Client: A methionine just after two consecutive prolines marks this site on the target, an archaeal peptidase A2 domain-containing protein.

The target sequence is: MKLLDYGFNYKRTTAVNPSTGKPIIEAKTGKPMEFFHPVIPLIVSSGKKRSPPMDGLLDSGSDGVVLPKVLADYLGLELRTAETPMRVADGKSVERYISRANLTIGRAGRYCDPIDAEVTVPALGKPPILIGRDPIFSLFVITFIEAEKRIGMKPYRPG

The starting 63-residue minibinder is: SKDTINMEIPIFISDDEDPYDLSQIKEGEEKVFEYEDDGYKYKSKVKKKNGKFYLIRAEQEEL

Computed backbone of the complex, before any changes:
């Protein structure tokens, strides 16, 4: 299986007031508050269906890969109901489905081979693609360089 | 053949690593970006709402 070395910059989101949906403005700067996230580029696929190039959020606090349901439905993933719900960011429990998909990490002509992964699909909500520990954190040595807002990824090579 | 995805997926902002320039989208607008990558041609429609960006439609065709 071909895996490559990568360096990726963090990407941003704008902080918004959940009640109004409007940007939260930093008082000291007069500019919208932004958060930086350790994301990696990938394509999600199943059979002949593939996503456009997308971002996946690296999350060592999550066990595995999470996909939004609209993407899973587009890819035609065969979804089976999991025995246990999952907790989402606000502490609520949501029904989840289990499936499998291929993840192709990379961008701009530098792509790894597809990686087969178990994926969890929450029944409700619109999460970003989350890249938890299984299987990606076993295949790469991942370095979070917070001071530079960069991610290093090197294939894990035992011995 | 041409595939079309209708969705609303939040996307992250980059100044230099995205295949298209999100700075072109004004608040409340939708814009279609065309680009090629890895033997595919893509059309991605992106919406800006309240400072956030969402992928709302994607079309792709193998070259």
């Amino acid at each position: 299986m071909k895996l490559l070395d990568y360096g990726f910059n963090y990407k941003r989101t704008t902080a918004v007031n959940p009640s109004t949906g409007k940007p939260i403005i930093e008082a000291k700067t007069g500019k919208p508050m932004e958060f930086f996230h350790p994301v990696i580029p990938l394509i999600v696929s199943s059979g002949k269906k593939r996503s456009p190039p997308m971002d996946g959020l690296l999350d060592s606090g999550s066990d595995g890969v999470v996909l939004p349901k609209v993407l899973a439905d587009y890819l035609g993933l065969e979804l089976r109901t999991a025995e246990t719900p999952m907790r989402v960011a606000d502490g609520k429990s949501v029904e989840r489905y289990i499936s499998r998909a291929n993840l192709t990490i990379g961008r701009a002509g530098r792509y790894c081979d597809p990686i087969d992964a178990e994926v969890t699909v929450p029944a409700l909500g619109k999460p970003p693609i989350l890249i938890g520990r299984d299987p990606i954190f076993s295949l790469f040595v991942i370095t979070f360089i917070e001071a530079e807002k960069r991610i290093g990824m090197k294939p894990y090579r035992p011995g | 053949s041409k595939d079309t995805i209708n969705m609303e997926i939040p996307i992250f902002i980059s100044d230099d690593e995205d295949p298209y320039d999100l700075s072109q989208i004004k608040e409340g607008e939708e814009k279609v970006f065309e680009y090629e990558d890895d033997g595919y041609k893509y059309k991605s429609k992106v919406k800006k709402k309240n400072g956030k960006f969402y992928l709302i439609r994607a079309e792709q065709e193998e070259l």

Consultant: Every structure and every shift in binding here comes from computation, not measurement.

Client: Round 1 makes I5M and D16W in the binder. I5 rests on target Y74, and D16 grazes target N9. Does this variant hold on more tightly?

Consultant: Seemingly not; its predicted grip loosens greatly. M5 touches target P52 and Y74, and W16 meets target N9, while binder E17 loses its hydrogen bonds there. The tryptophan may displace a useful polar partner.

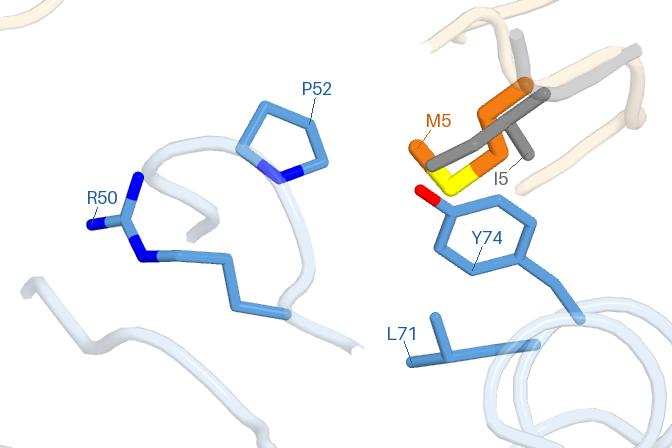
I5M near target P52, L71 and Y74, with the old side chain gray, the new one orange and target residues blue. In every panel, a dashed line is a polar contact in that particular model; some don't hold up in repeat predictions, and the text doesn't count them.

Client: Round 2 tries D3I and F12Q. D3 touches target Y74; F12 nestles among target K11, T13, H37, V39, D55 and P128. Should this bind worse?

Consultant: Yes, far worse in the prediction, and no reliable pose emerges. Glutamine probably cannot replace the ring's broad packing, though D3I may contribute.

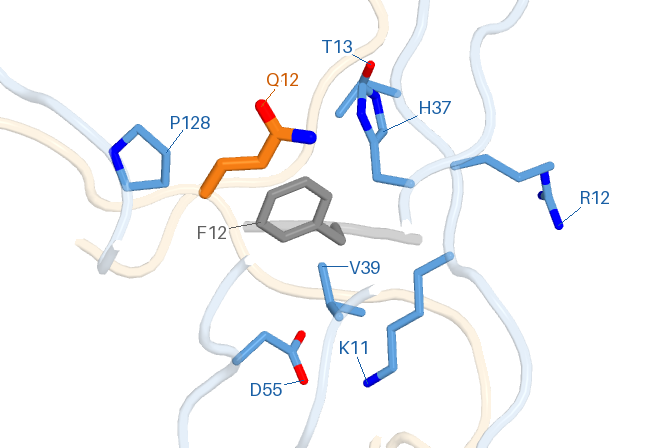
F12Q laid onto the earlier design's pose, among target K11, H37, V39 and P128.

Client: Round 3 pairs D3N, beside target Y74, with L55Y, where leucine skims target P52 and M54. How does its affinity compare?

Consultant: It is predicted to fall far short of the baseline. N3 still touches Y74, Y55 brushes target P53, and binder E17 loses its bond to the backbone of target N9. These small shifts hardly explain the drop.

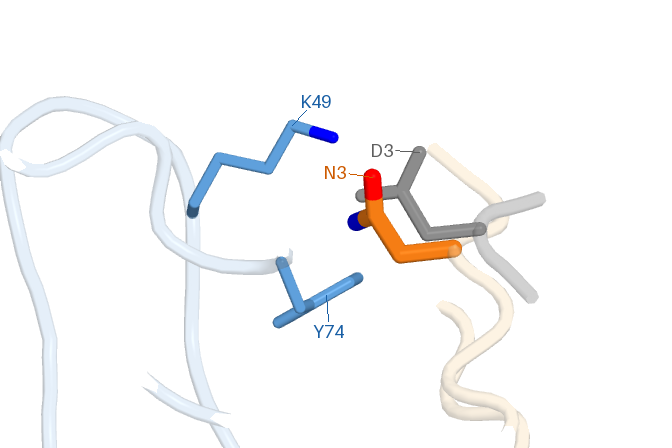
D3N beside target K49 and Y74.

Client: Round 4 brings I13F and Q60Y. I13 pairs backbones with target R12; Q60 hydrogen-bonds to target Y74 and the R50 backbone. Better or worse?

Consultant: Far worse, as modelled. F13 loses R12, while Y60 bonds to the target backbone at K48 and R50 but gives up Y74. Broken strand pairing is a plausible cause.

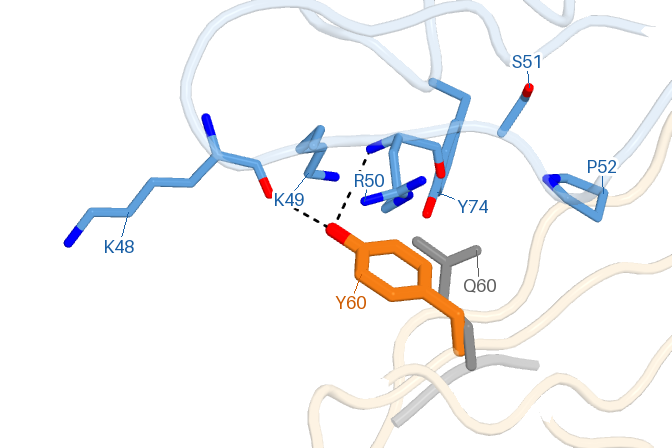
Q60Y near target K48, R50 and Y74.

Client: Round 5 has S14R, in a loop against target K11, and A58L, on a strand against target P52. Is the hold tighter?

Consultant: Seemingly not; the computed hold is much weaker, with no dependable pose. Arginine may be repelled by K11, or leucine may crowd the proline.

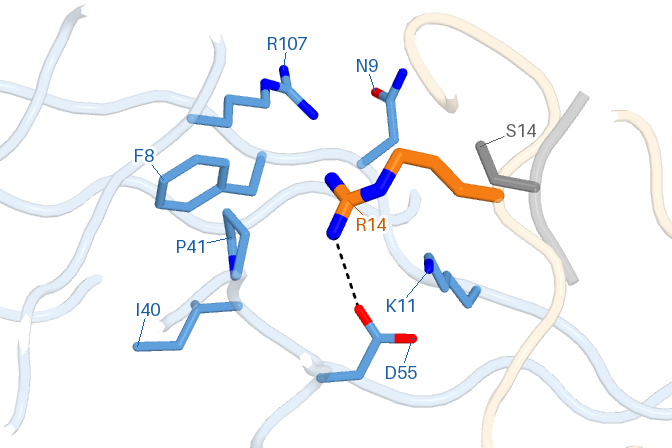
S14R near target N9, K11 and R107.

Client: Round 6 combines D15E and S44G. D15 forms a salt bridge with target R12; S44 has no lasting target contact. Should we expect weaker binding?

Consultant: Yes, predicted binding is far weaker, and the pose is uncertain. Glutamate keeps the charge, so glycine loosening a binder strand is a possible culprit.

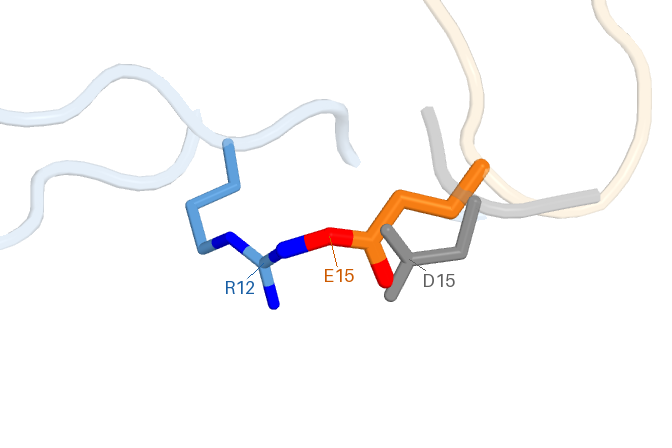
D15E beside target R12.

Client: Round 7 makes D37W and D38M. Both aspartates touch target Y111, and D37 hydrogen-bonds to it. How does this compare with the baseline?

Consultant: Its predicted affinity matches closely, so the baseline stays. W37 spreads over target P41, I43, P53, R107 and Y111, and M38 touches T104 and Y111. The added packing may only offset the lost hydrogen bond.

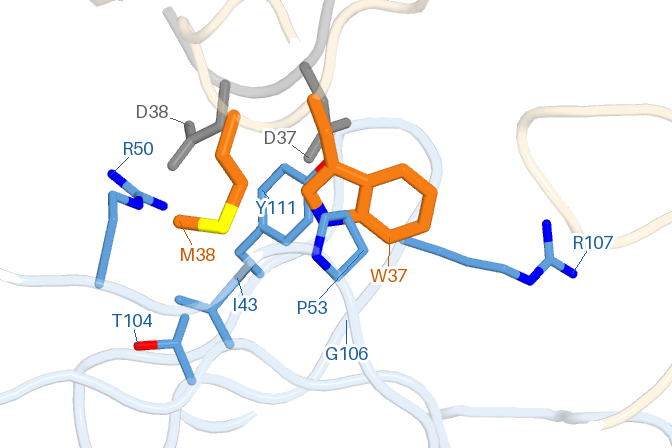
D37W and D38M near target I43, P53, T104 and Y111.

Client: Round 8 tries F12Y, in the pocket by target H37 and V39, and N50I, in a loop touching target G21. Would it bind better or worse?

Consultant: Worse, by prediction. Y12 keeps most neighbors but loses target P128, and I50 shifts to target P18. The hydroxyl may suit the pocket poorly, though neither change is isolated.

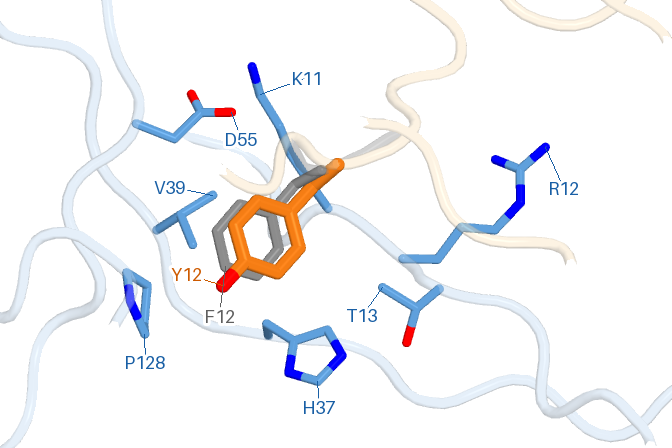
F12Y among target H37, V39, D55 and P128.

Client: Round 9 pairs E17L with Y40E. E17 hydrogen-bonds to target N9 and touches R107; Y40 lies against target R50. Does it grip more tightly?

Consultant: Seemingly not; the modelled grip weakens sharply, leaving no trustworthy pose. Leucine's side chain cannot hydrogen-bond and glutamate lacks a ring to lay against arginine, so either could matter.

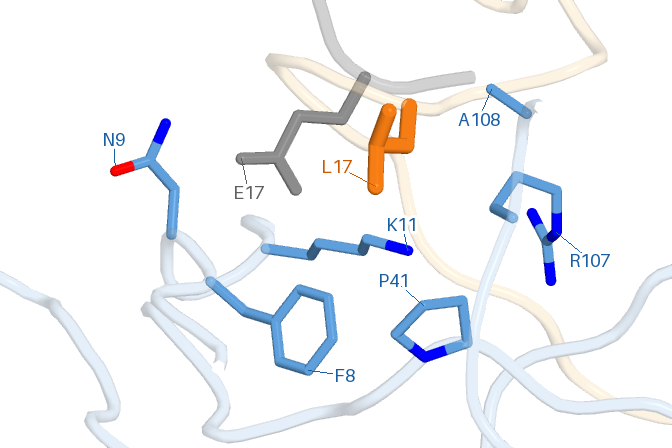
E17L near target N9 and R107.

Client: Round 10 makes E8A and D15E, where the old residues form salt bridges with target K126 and R12, respectively. Should it bind worse?

Consultant: Yes, it is expected to bind worse. E15 keeps its bridge, while A8 merely touches K126, suggesting that the missing charge is the cost.

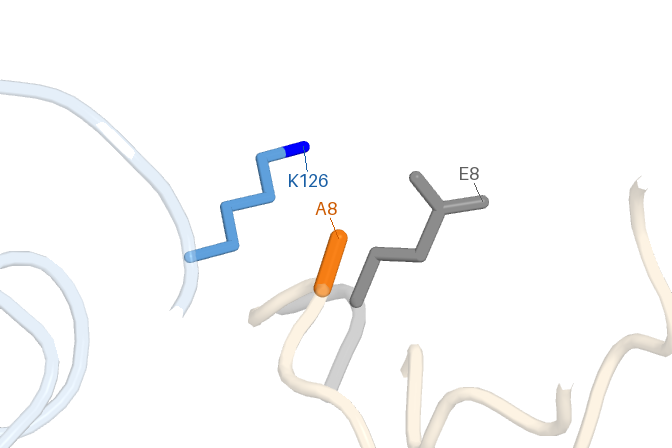
E8A beside target K126.

Client: Round 11 brings I13L, at the pairing with target R12, and Y42W. Y42 hydrogen-bonds to target R50 and covers P52 and P53. How does the affinity compare?

Consultant: It falls far below the baseline in the prediction. L13 preserves the pairing. W42 keeps the prolines but loses the R50 bond, and binder E17 leaves target N9. Those losses may outweigh new contacts, including a bridge from binder D18 to target R107.

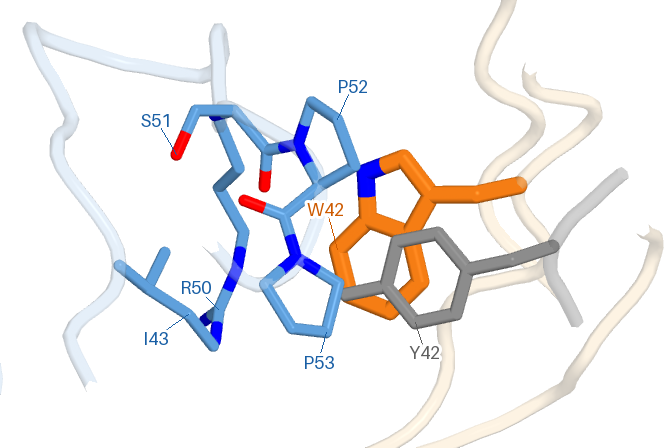
Y42W near target R50, P52 and P53.

Client: Round 12 combines I11L and A58V. I11 has no stable target contact, and A58 sits against target P52. Better or worse?

Consultant: Better, as predicted, and both changes enter the baseline. L11 grazes target T13, V58 stays on P52, and binder I5 now reaches P52 too. Valine may fit where the longer leucine of round 5 does not, but I11L could share the credit.

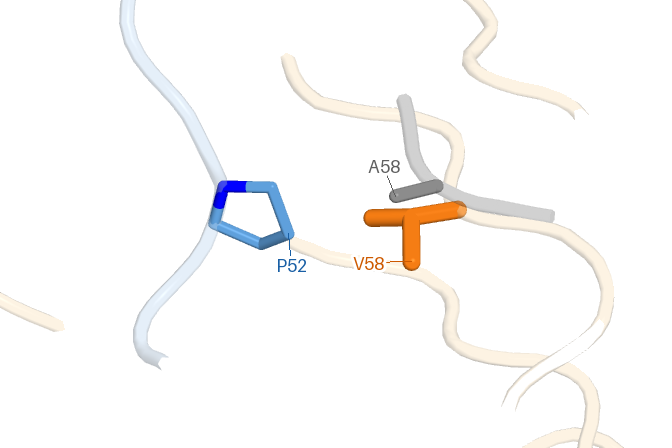
A58V against target P52.

Client: Round 13 tries D18E and Y35S. D18 bridges to target K11 near the like-charged target D55; Y35 now only brushes target P53. Does it hold more tightly?

Consultant: Seemingly not; the predicted grip stays similar, and neither change is kept. Both new residues lack steady target contacts, and binder E17 loses some contact with target N9. Relief from D55's repulsion may balance the lost bridge.

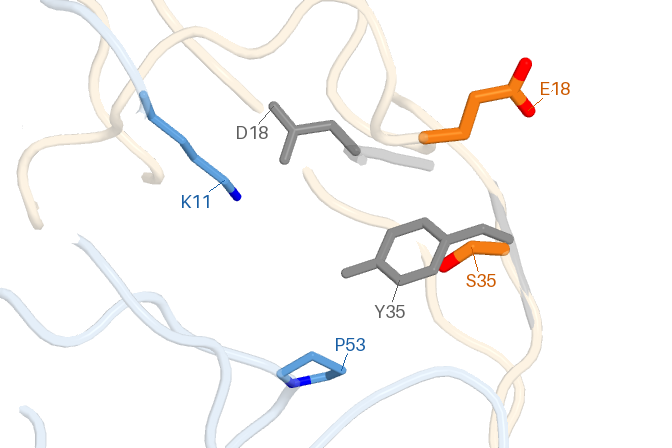
D18E and Y35S with target K11 and P53.

Client: Round 14 makes I5K, where isoleucine lies on target P52 and Y74, and I13Y, opposite target R12. Should this bind worse than the baseline?

Consultant: Yes, the prediction is worse. Y13 keeps the pairing and adds hydrogen bonds to target T14 and E34. However, K5 approaches the positive target K69, and binder D3 loses target K49 and Y74. Charge probably disturbs this hydrophobic patch.

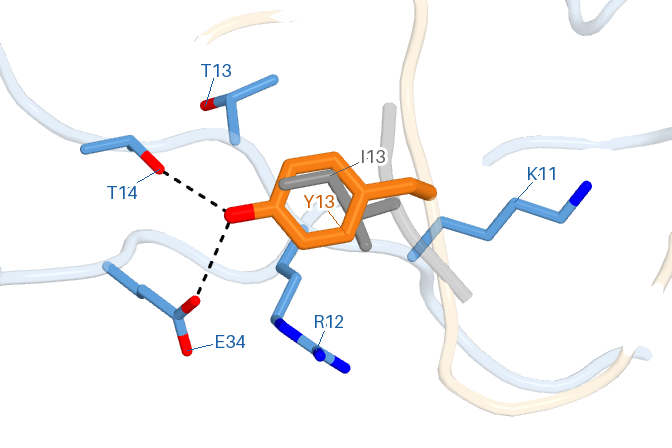
I13Y near target R12, T14 and E34.

Client: Round 15 pairs N6V with F12I. N6 skims target V70, and F12 fills its pocket around target H37. Where does the affinity stand?

Consultant: Far short of the baseline, as computed. V6 still only skims V70. I12 keeps target H37 and V39 but loses K11, T13 and P128, so it probably lacks the ring's reach.

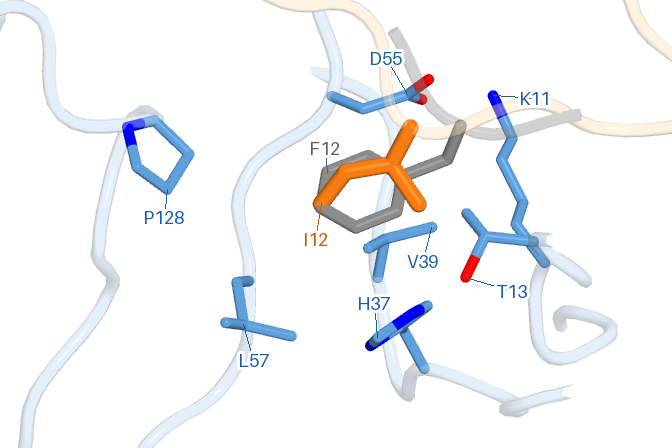
F12I among target K11, T13, H37, V39 and P128.

Client: Round 16 has N50D, beside target G21, and Q60R, where glutamine bonds to the backbone of target R50. Would it bind better or worse?

Consultant: Worse, in the model. Both contacts persist, R60 also lies against R50, and binder I5 loses target P52. Bringing two arginines together may be unfavorable, but the contacts do not settle it.

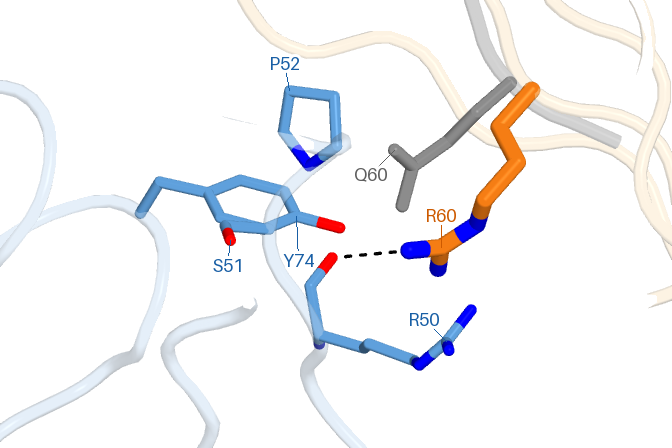
Q60R near target R50, P52 and Y74.

Client: Round 17 makes I9V and L22V. I9, on a strand, touches target M54, P68 and V70; L22, in a loop, has no regular target partner. Is the hold tighter?

Consultant: Seemingly yes; predicted binding improves, and both changes are kept. V9 retains only M54, and V22 still has no partner, so the contacts leave the gain unexplained.

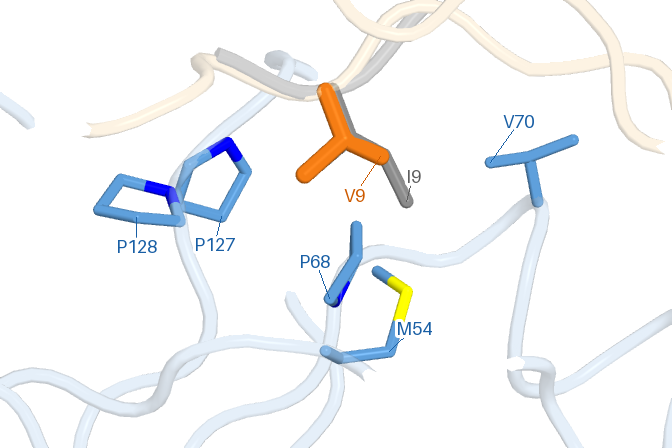
I9V near target M54, P68 and V70.

Client: Which design is best overall?

Consultant: The one carrying I9V, I11L, L22V and A58V, predicted to bind far better than the start, with a confidently modelled interface: SKDTINMEVPLFISDDEDPYDVSQIKEGEEKVFEYEDDGYKYKSKVKKKNGKFYLIRVEQEEL

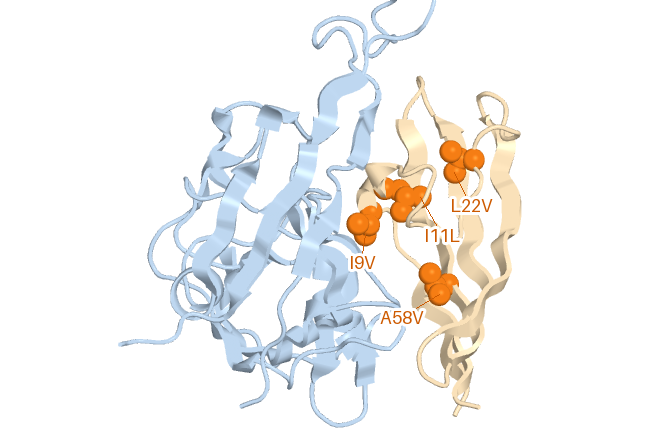
The final complex, with the target pale blue, the binder pale orange and side chains that differ from the start as orange spheres.

Client: What does this target want from a binder?

Consultant: The predictions favor phenylalanine at binder position 12, by target H37 and V39, and backbone pairing between position 13 and target R12. They favor modest hydrophobic side chains elsewhere: I5 on target P52 and Y74, V9 on M54, and V58 on P52.

Around those, the favored polar contacts run from binder E8 to target K126, D15 to R12, E17 to N9 and R107, and Y42 and Q60 to R50. Because the changes come in pairs, individual lessons remain inferences. Still, the predictions argue against replacing F12, placing positive charge at binder positions 5, 14 or 60, and trading hydrogen bonds for bulk.